# Shaping a nanobody against GM25035

The starting design is a nanobody with no reliably predicted position on its target, GM25035 from Neoptera. All structures and outcomes here come from computation rather than experiment.

Target sequence: MQCSAPPAETSQFVNGLDLQGPIFLHEPPHRVEFSNNSGGLIECSGHGSPPPEVEWTPIPPQQDMVFQLSNGSMMFYPFTAEKYRHEAHATVYRCKLRNLVGTVLSREVHVRGGKLK

Starting nanobody: QVQLVESGGGLVQPGGSLRLSCAASGFTISSANMAWFRQAPGKEREGVSWLFWIDDSTTYVDSVKDRFTISRHNANNTVYLQMNMLKPEDTAIYYCAAFKIEEEDGEDVQKSYWGQGTQVTVSS

This is the structural model for those sequences.
């Protein structure tokens, strides 16, 4: 005859986490251009279990011009021309997603910020 | 042509509320990351809140977290900033921004667009 479902009288839930290495949800574009009047946003986000951490290389050095948002995206604020910094506004960046399962690295992001033309 | 037009600013007492609107034209807001920025007198422009189009996730700076809510209404192509429990330090010109991927010379390039701003003054 059909077997009944197994008894569950003392079951303990062990959450079987379905671990997944990072994949890009939004990989940054190869090129990001902005003027000092407009600023720019470089989105980098991904999916994974556990949710991945987002890291940028090189690490932007200053919060008043370039900083990482809590979701991992990098924001270039509008700035006056004298605040232009080559190491931030004319640099190749890469975004890295990491969780305990694995690591993925984005394409190169060629940033050109400042007074263009 | 992309345009962003902010409205809804004004004078409000501390503890009050305002809702800012950003009407977009020339593109569909569901295809861009939308944001609010502010600039207080004598200070640099700073980000306030972001709405990411891919998953509708939102992010806020700590100083406005739990008081401000960014949202969008796709049918009227408008982004909102609901501001509650306003403080004098929230006094600023508020700007709407859009960050879009566009094709240029065969490559995807992110461009940014800004509105003209709307004044919010929190004063007793």
């Amino acid at each position: 005859m059909q077997c009944s479902a197994p008894p569950a009288e003392t079951s303990q839930f062990v959450n079987g986490l379905d671990l997944q290495g990072p994949i890009f949800l939004h990989e940054p574009p190869h090129r990001v251009e902005f003027s000092n009047n407009s600023g720019g946003l470089i989105e980098c986000s991904g999916h994974g279990s556990p949710p991945p951490e987002v890291e940028w290389t090189p690490i932007p050095p200053q919060q008043d011009m370039v900083f990482q948002l809590s979701n991992g995206s990098m924001m270039f604020y509008p700035f006056t021309a004298e605040k232009y910094r080559h190491e931030a506004h004319a640099t190749v960046y890469r975004c890295k997603l990491r969780n305990l399962v694995g690591t993925v690295l984005s394409r190169e992001v060629h940033v050109r910020g400042g007074k263009l033309k | 042509q992309v345009q962003l037009v902010e409205s809804g600013g004004g004078l409000v007492q501390p503890g009050g509320s305002l809702r800012l609107s950003c009407a977009a034209s020339g593109f569909t807001i569901s295809s861009a990351n939308m944001a609010w920025f502010r600039q207080a007198p004598g200070k640099e422009r700073e980000g306030v809140s972001w709405l990411f189009w891919i998953d509708d996730s939102t992010t806020y700076v700590d100083s406005v977290k739990d008081r401000f809510t960014i949202s969008r209404h796709n049918a009227n192509n408008t982004v909102y900033l609901q501001m509650n429990m306003l403080k004098p330090e929230d006094t600023a010109i508020y700007y709407c921004a859009a960050f879009k991927i566009e094709e240029e010379d065969g490559e995807d390039v992110q461009k940014s667009y800004w509105g003209q701003g709307t004044q919010v003054t929190v004063s007793s």

Numbering runs sequentially along each chain, without an antibody scheme. Mutations are always in the nanobody, and each variant is built on and compared with the reference, the best design so far.

## 1. Position 99

Problem: What does changing phenylalanine 99 to tyrosine in the CDR3 loop do?

Solution: It is predicted to boost binding and is kept. The nanobody now settles with Tyr99 against target Gly40 and Leu41. The added hydroxyl may help orient the ring.

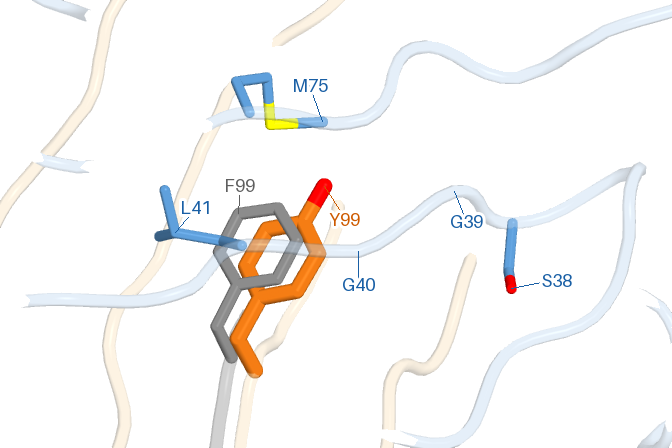
Phenylalanine 99 (gray) to tyrosine (orange), with target Ser38, Gly40 and Leu41 in blue. Here and below, any dashes link polar atoms that lie close in one sampled model; some don't hold up in repeat predictions, and the text doesn't count them.

## 2. Position 52

Problem: How does phenylalanine 52 to arginine in CDR2 fare?

Solution: Predicted affinity decreases sharply, so the reference stands. Phe52 rests against target Glu43, Asn71 and Ser73, whereas the variant cannot be placed reliably. Despite the nearby acid, a long, charged side chain seems unsuitable.

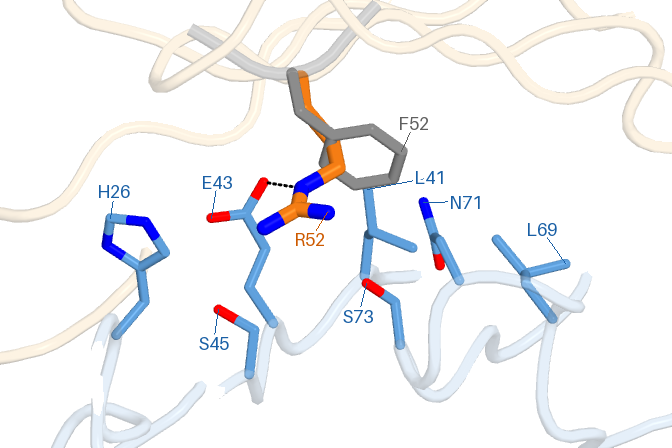
Phenylalanine 52 to arginine, beside target Glu43, Asn71 and Ser73.

## 3. Positions 99, 101 and 109

Problem: What follows from tyrosine 99 to serine, isoleucine 101 to leucine and valine 109 to phenylalanine?

Solution: This CDR3 variant is predicted to bind far worse and is dropped. In the reference, Tyr99 meets target Gly40 and Leu41, Ile101 meets target Pro29, and Val109 meets target Arg31 and Glu33. No dependable arrangement remains, and no single mutation can be blamed.

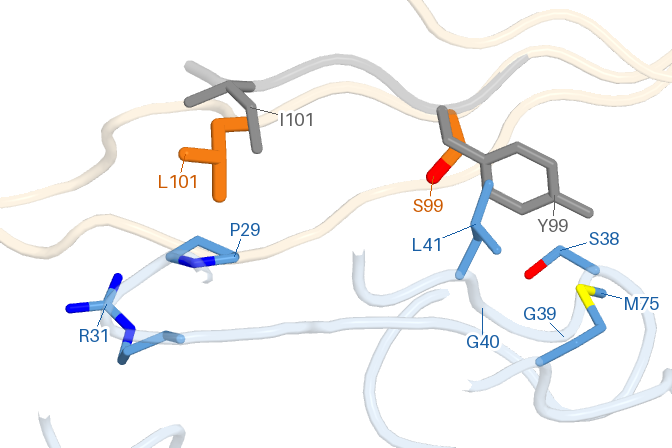
Tyrosine 99 to serine and isoleucine 101 to leucine, overlaid on the reference near target Pro29, Gly40 and Leu41.

## 4. Positions 52, 53 and 54

Problem: What if CDR2 changes phenylalanine 52 to asparagine, tryptophan 53 to arginine and isoleucine 54 to threonine?

Solution: Predicted affinity increases, and all three carry forward. Asn52 and Thr54 hydrogen-bond to target Asn71, and Thr54 leans on target His26, which Ile54 only grazes. Arg53 forms a salt bridge with target Glu43, whereas Trp53 has no steady partner. Polar side chains appear to suit this polar patch, though their individual contributions are unresolved.

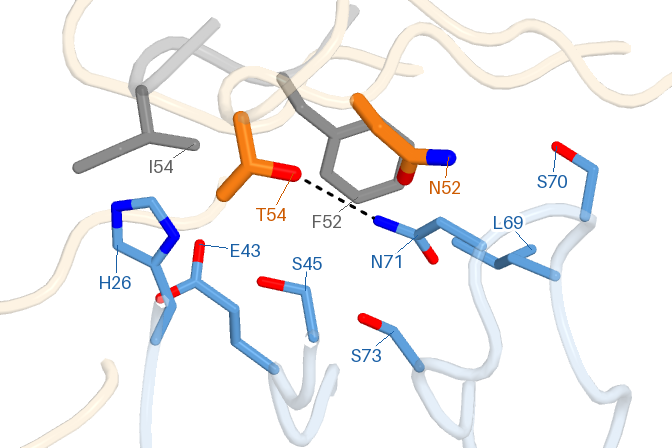
Phenylalanine 52 to asparagine and isoleucine 54 to threonine, with target His26, Glu43 and Asn71.

## 5. Position 112

Problem: What is the effect of serine 112 to lysine in CDR3?

Solution: It is expected to hurt greatly, so serine stays. Ser112 hydrogen-bonds to the backbone of target Gly39, while the variant lacks a clear docking position. Lysine is probably too long for such a close approach.

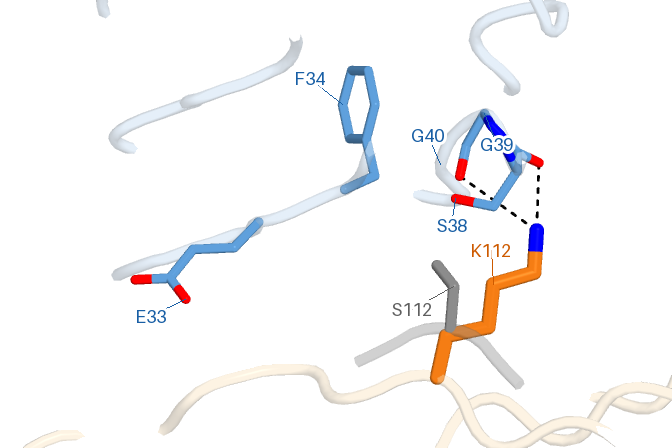
Serine 112 to lysine, near target Phe34, Ser38 and Gly39.

## 6. Positions 58, 99 and 109

Problem: How do threonine 58 to tyrosine, tyrosine 99 to leucine and valine 109 to tryptophan combine?

Solution: They are predicted to diminish binding severely and are discarded. In the reference, the Thr58 backbone bonds to target Ser70, Tyr99 bonds to the backbone of target Ser38, and Val109 touches target Arg31 and Glu33. The variant finds no settled fit, perhaps because leucine lacks the hydroxyl or tryptophan is too bulky.

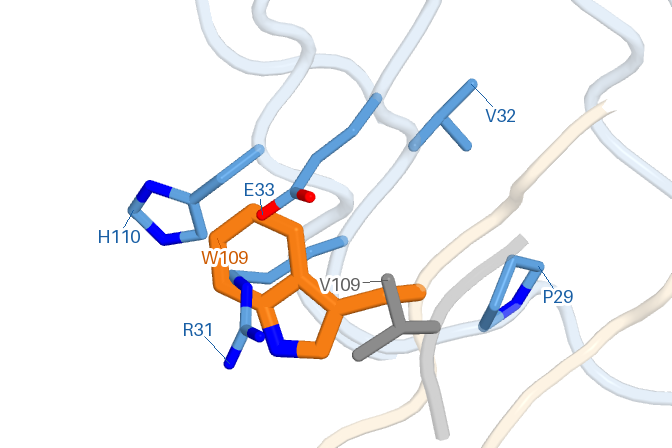
Valine 109 to tryptophan, overlaid on the reference beside target Arg31 and Glu33.

## 7. Position 33

Problem: What comes of asparagine 33 to alanine in CDR1?

Solution: The variant is predicted to bind better and becomes the reference. Asn33 touches target Leu41 and bonds to target Glu43; alanine hardly reaches either. However, binder Asn52 gains contact with target Glu43 and a hydrogen bond to target Ser73, while the binder's Arg53 backbone bonds to Glu43. The smaller residue may let CDR2 settle better.

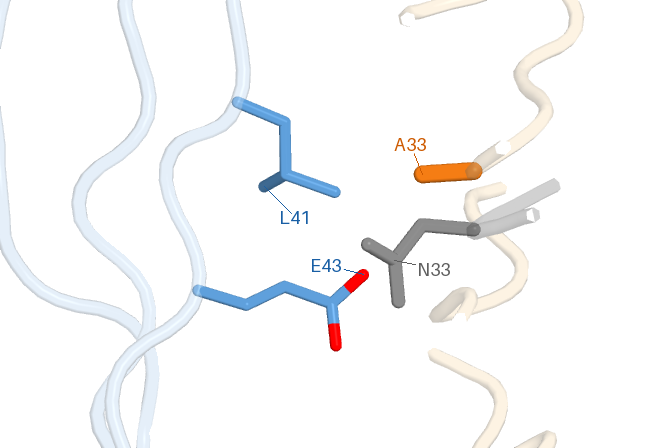
Asparagine 33 to alanine, with target Leu41 and Glu43.

## 8. Position 54

Problem: What happens on returning threonine 54 to isoleucine?

Solution: Predicted affinity decreases steeply, and threonine is retained. Both residues touch target His26, but only threonine hydrogen-bonds to target Glu43, through side chain and backbone. Binder Asn52 also loses its bond to target Ser73. The hydroxyl likely organizes this network.

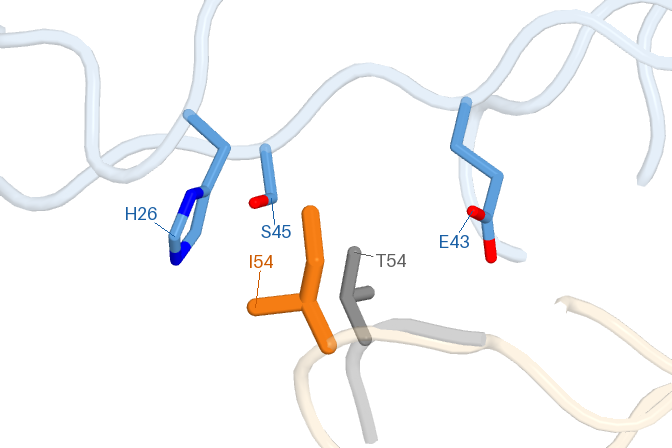
Threonine 54 to isoleucine, near target His26 and Glu43.

## 9. Position 99

Problem: How does the design respond to changing tyrosine 99 to phenylalanine?

Solution: It is predicted to bind much worse, so tyrosine remains. Tyr99 lies over target Gly39, Gly40 and Leu41 and bonds to the backbone of target Ser38. Removing just the hydroxyl leaves the complex undefined, suggesting that this bond is an anchor.

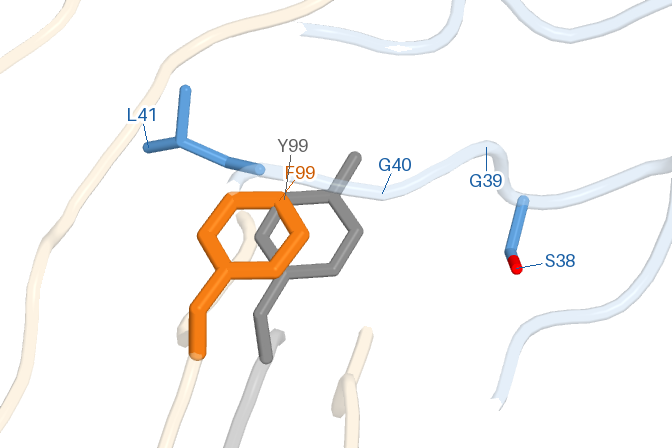
Tyrosine 99 to phenylalanine, beside target Ser38 through Leu41.

## 10. Positions 108, 112 and 113

Problem: What about aspartate 108 to tyrosine, serine 112 to arginine and tyrosine 113 to phenylalanine?

Solution: The set is expected to hurt badly and is not kept. In the reference, Asp108 forms a salt bridge with target Arg107, Ser112 bonds to target Glu33, Ser35 and Ser38, and Tyr113 only brushes that last serine. The variant has no convincing placement. Crowding at 112 would echo the lysine result, but is not isolated here.

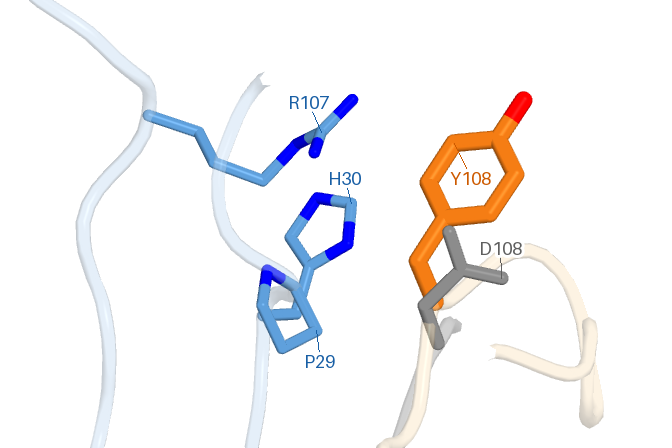
Aspartate 108 to tyrosine, with target Pro29, His30 and Arg107.

## 11. Positions 33, 52 and 55

Problem: Where do alanine 33 to serine, asparagine 52 to tyrosine and aspartate 55 to glycine lead?

Solution: Predicted affinity decreases greatly, leaving the reference unchanged. Ser33 bonds to target Glu43, and Gly55 removes a negative charge near it. Tyr52 touches more of the target, including Leu41 and Leu69, but lacks asparagine's bond to target Ser73. Binder Arg45 and Ser57 also lose hydrogen bonds, so the ring may displace its surroundings.

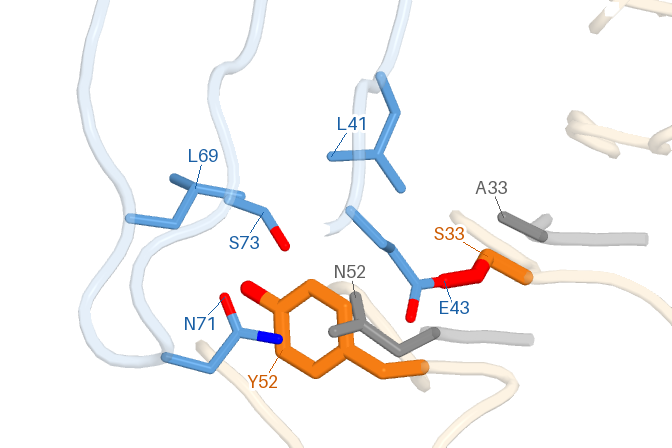
Asparagine 52 to tyrosine and alanine 33 to serine, near target Leu41, Glu43 and Ser73.

## 12. Positions 53, 99 and 112

Problem: What results from arginine 53 to serine, tyrosine 99 to tryptophan and serine 112 to phenylalanine?

Solution: These are predicted to diminish binding drastically and are set aside. No trustworthy complex emerges. Arg53 bonds to target Glu43 through its backbone, as serine could, so the likelier cause is losing the hydroxyls at 99 and 112, both bonded to target Ser38.

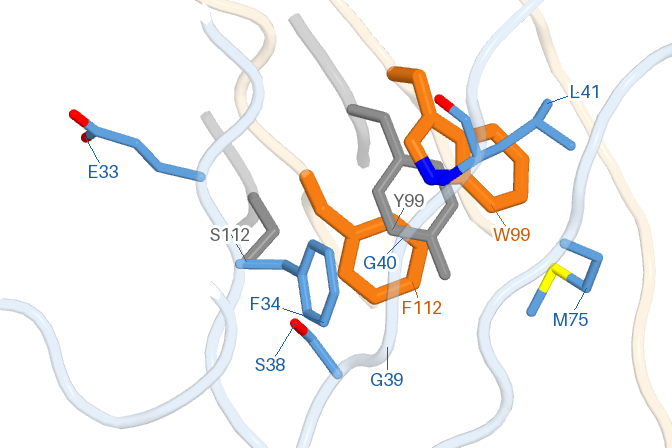
Tyrosine 99 to tryptophan and serine 112 to phenylalanine, with target Phe34, Ser38 and Leu41.

## 13. Positions 57, 59 and 109

Problem: How do serine 57 to aspartate, threonine 59 to glutamate and valine 109 to asparagine fare?

Solution: The variant is predicted to bind worse, and the reference holds. Glu59 gains hydrogen bonds to target Ser70, but position 57 loses its bond to target Asn71, and position 109 its contact with target Glu33. Binder Thr54 also stops bonding to target Glu43. The losses apparently outweigh the gains.

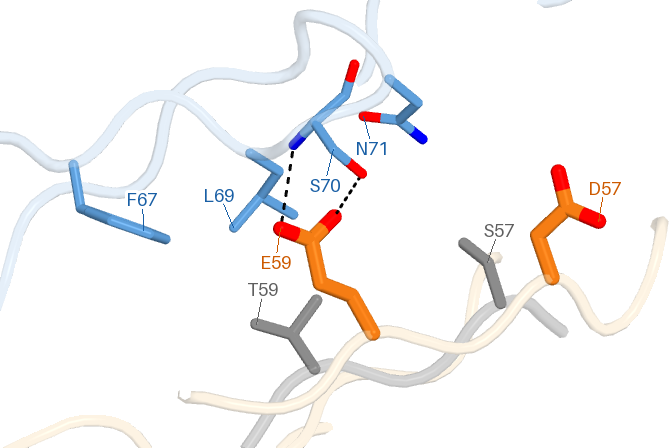
Threonine 59 to glutamate and serine 57 to aspartate, beside target Leu69, Ser70 and Asn71.

## 14. Positions 29, 108 and 111

Problem: What do isoleucine 29 to valine, aspartate 108 to phenylalanine and lysine 111 to arginine do?

Solution: Together they are expected to help, and they enter the reference. Phe108 gives up the salt bridge to target Arg107 but keeps contact with target Pro29 and backbone bonds to target His30 and Arg31. Arg111 forms a salt bridge with target Glu33, which lysine scarcely reaches; this may outweigh its nearness to the target's positive Arg31. Neither residue at 29 steadily touches the target.

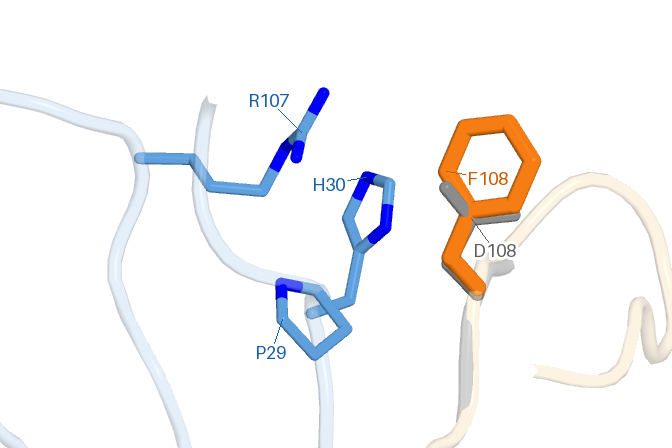
Aspartate 108 to phenylalanine, near target Pro29, His30 and Arg107.

## 15. Positions 57, 108 and 112

Problem: What follows from serine 57 to histidine, phenylalanine 108 to tyrosine and serine 112 to tyrosine?

Solution: Predicted affinity decreases sharply, and none is adopted. The docking becomes uncertain, along with Ser57's bond to target Asn71, Phe108's contact with target Pro29 and Ser112's fit against target Phe34. Bulk at 112 is again a plausible cause.

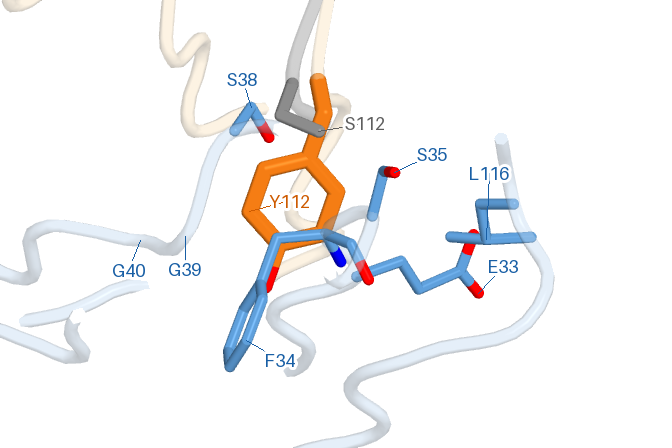
Serine 112 to tyrosine, overlaid on the reference near target Phe34, Ser35 and Ser38.

## What the target wants

Variant 14 is the best overall and is predicted to bind far better than the start.

Final nanobody: QVQLVESGGGLVQPGGSLRLSCAASGFTVSSAAMAWFRQAPGKEREGVSWLNRTDDSTTYVDSVKDRFTISRHNANNTVYLQMNMLKPEDTAIYYCAAYKIEEEDGEFVQRSYWGQGTQVTVSS

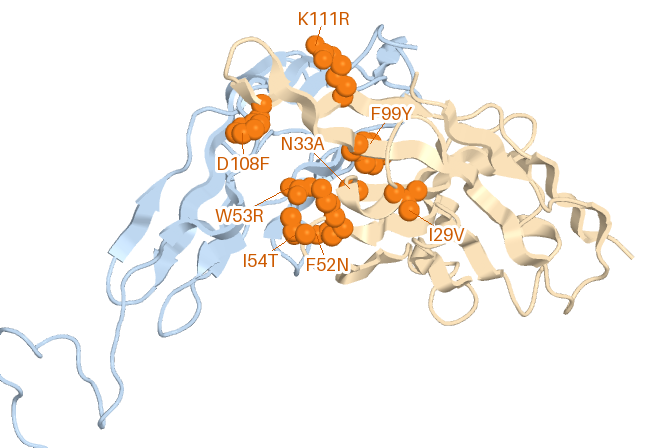
The final complex, with the target pale blue, the nanobody pale orange and mutated side chains as orange spheres.

The predictions favor a CDR3 whose backbone at 108, 110 and 112 pairs with target His30, Arg31 and Glu33. They favor tyrosine at 99 and a small serine at 112, both bonding to target Ser38. Phe108 and Arg111 are supported only as part of a combined change.

Around target Glu43 and Ser73, they favor compact, polar Asn52 and Thr54 in the binder, with a small Ala33 alongside. Binder Phe37, Trp50 and Trp114 add aromatic packing, though none is varied here.

They argue against removing the hydroxyl at 54 or 99, placing arginine at 52, or enlarging 112. Extra contacts seem a poor trade when they disrupt the surrounding hydrogen bonds.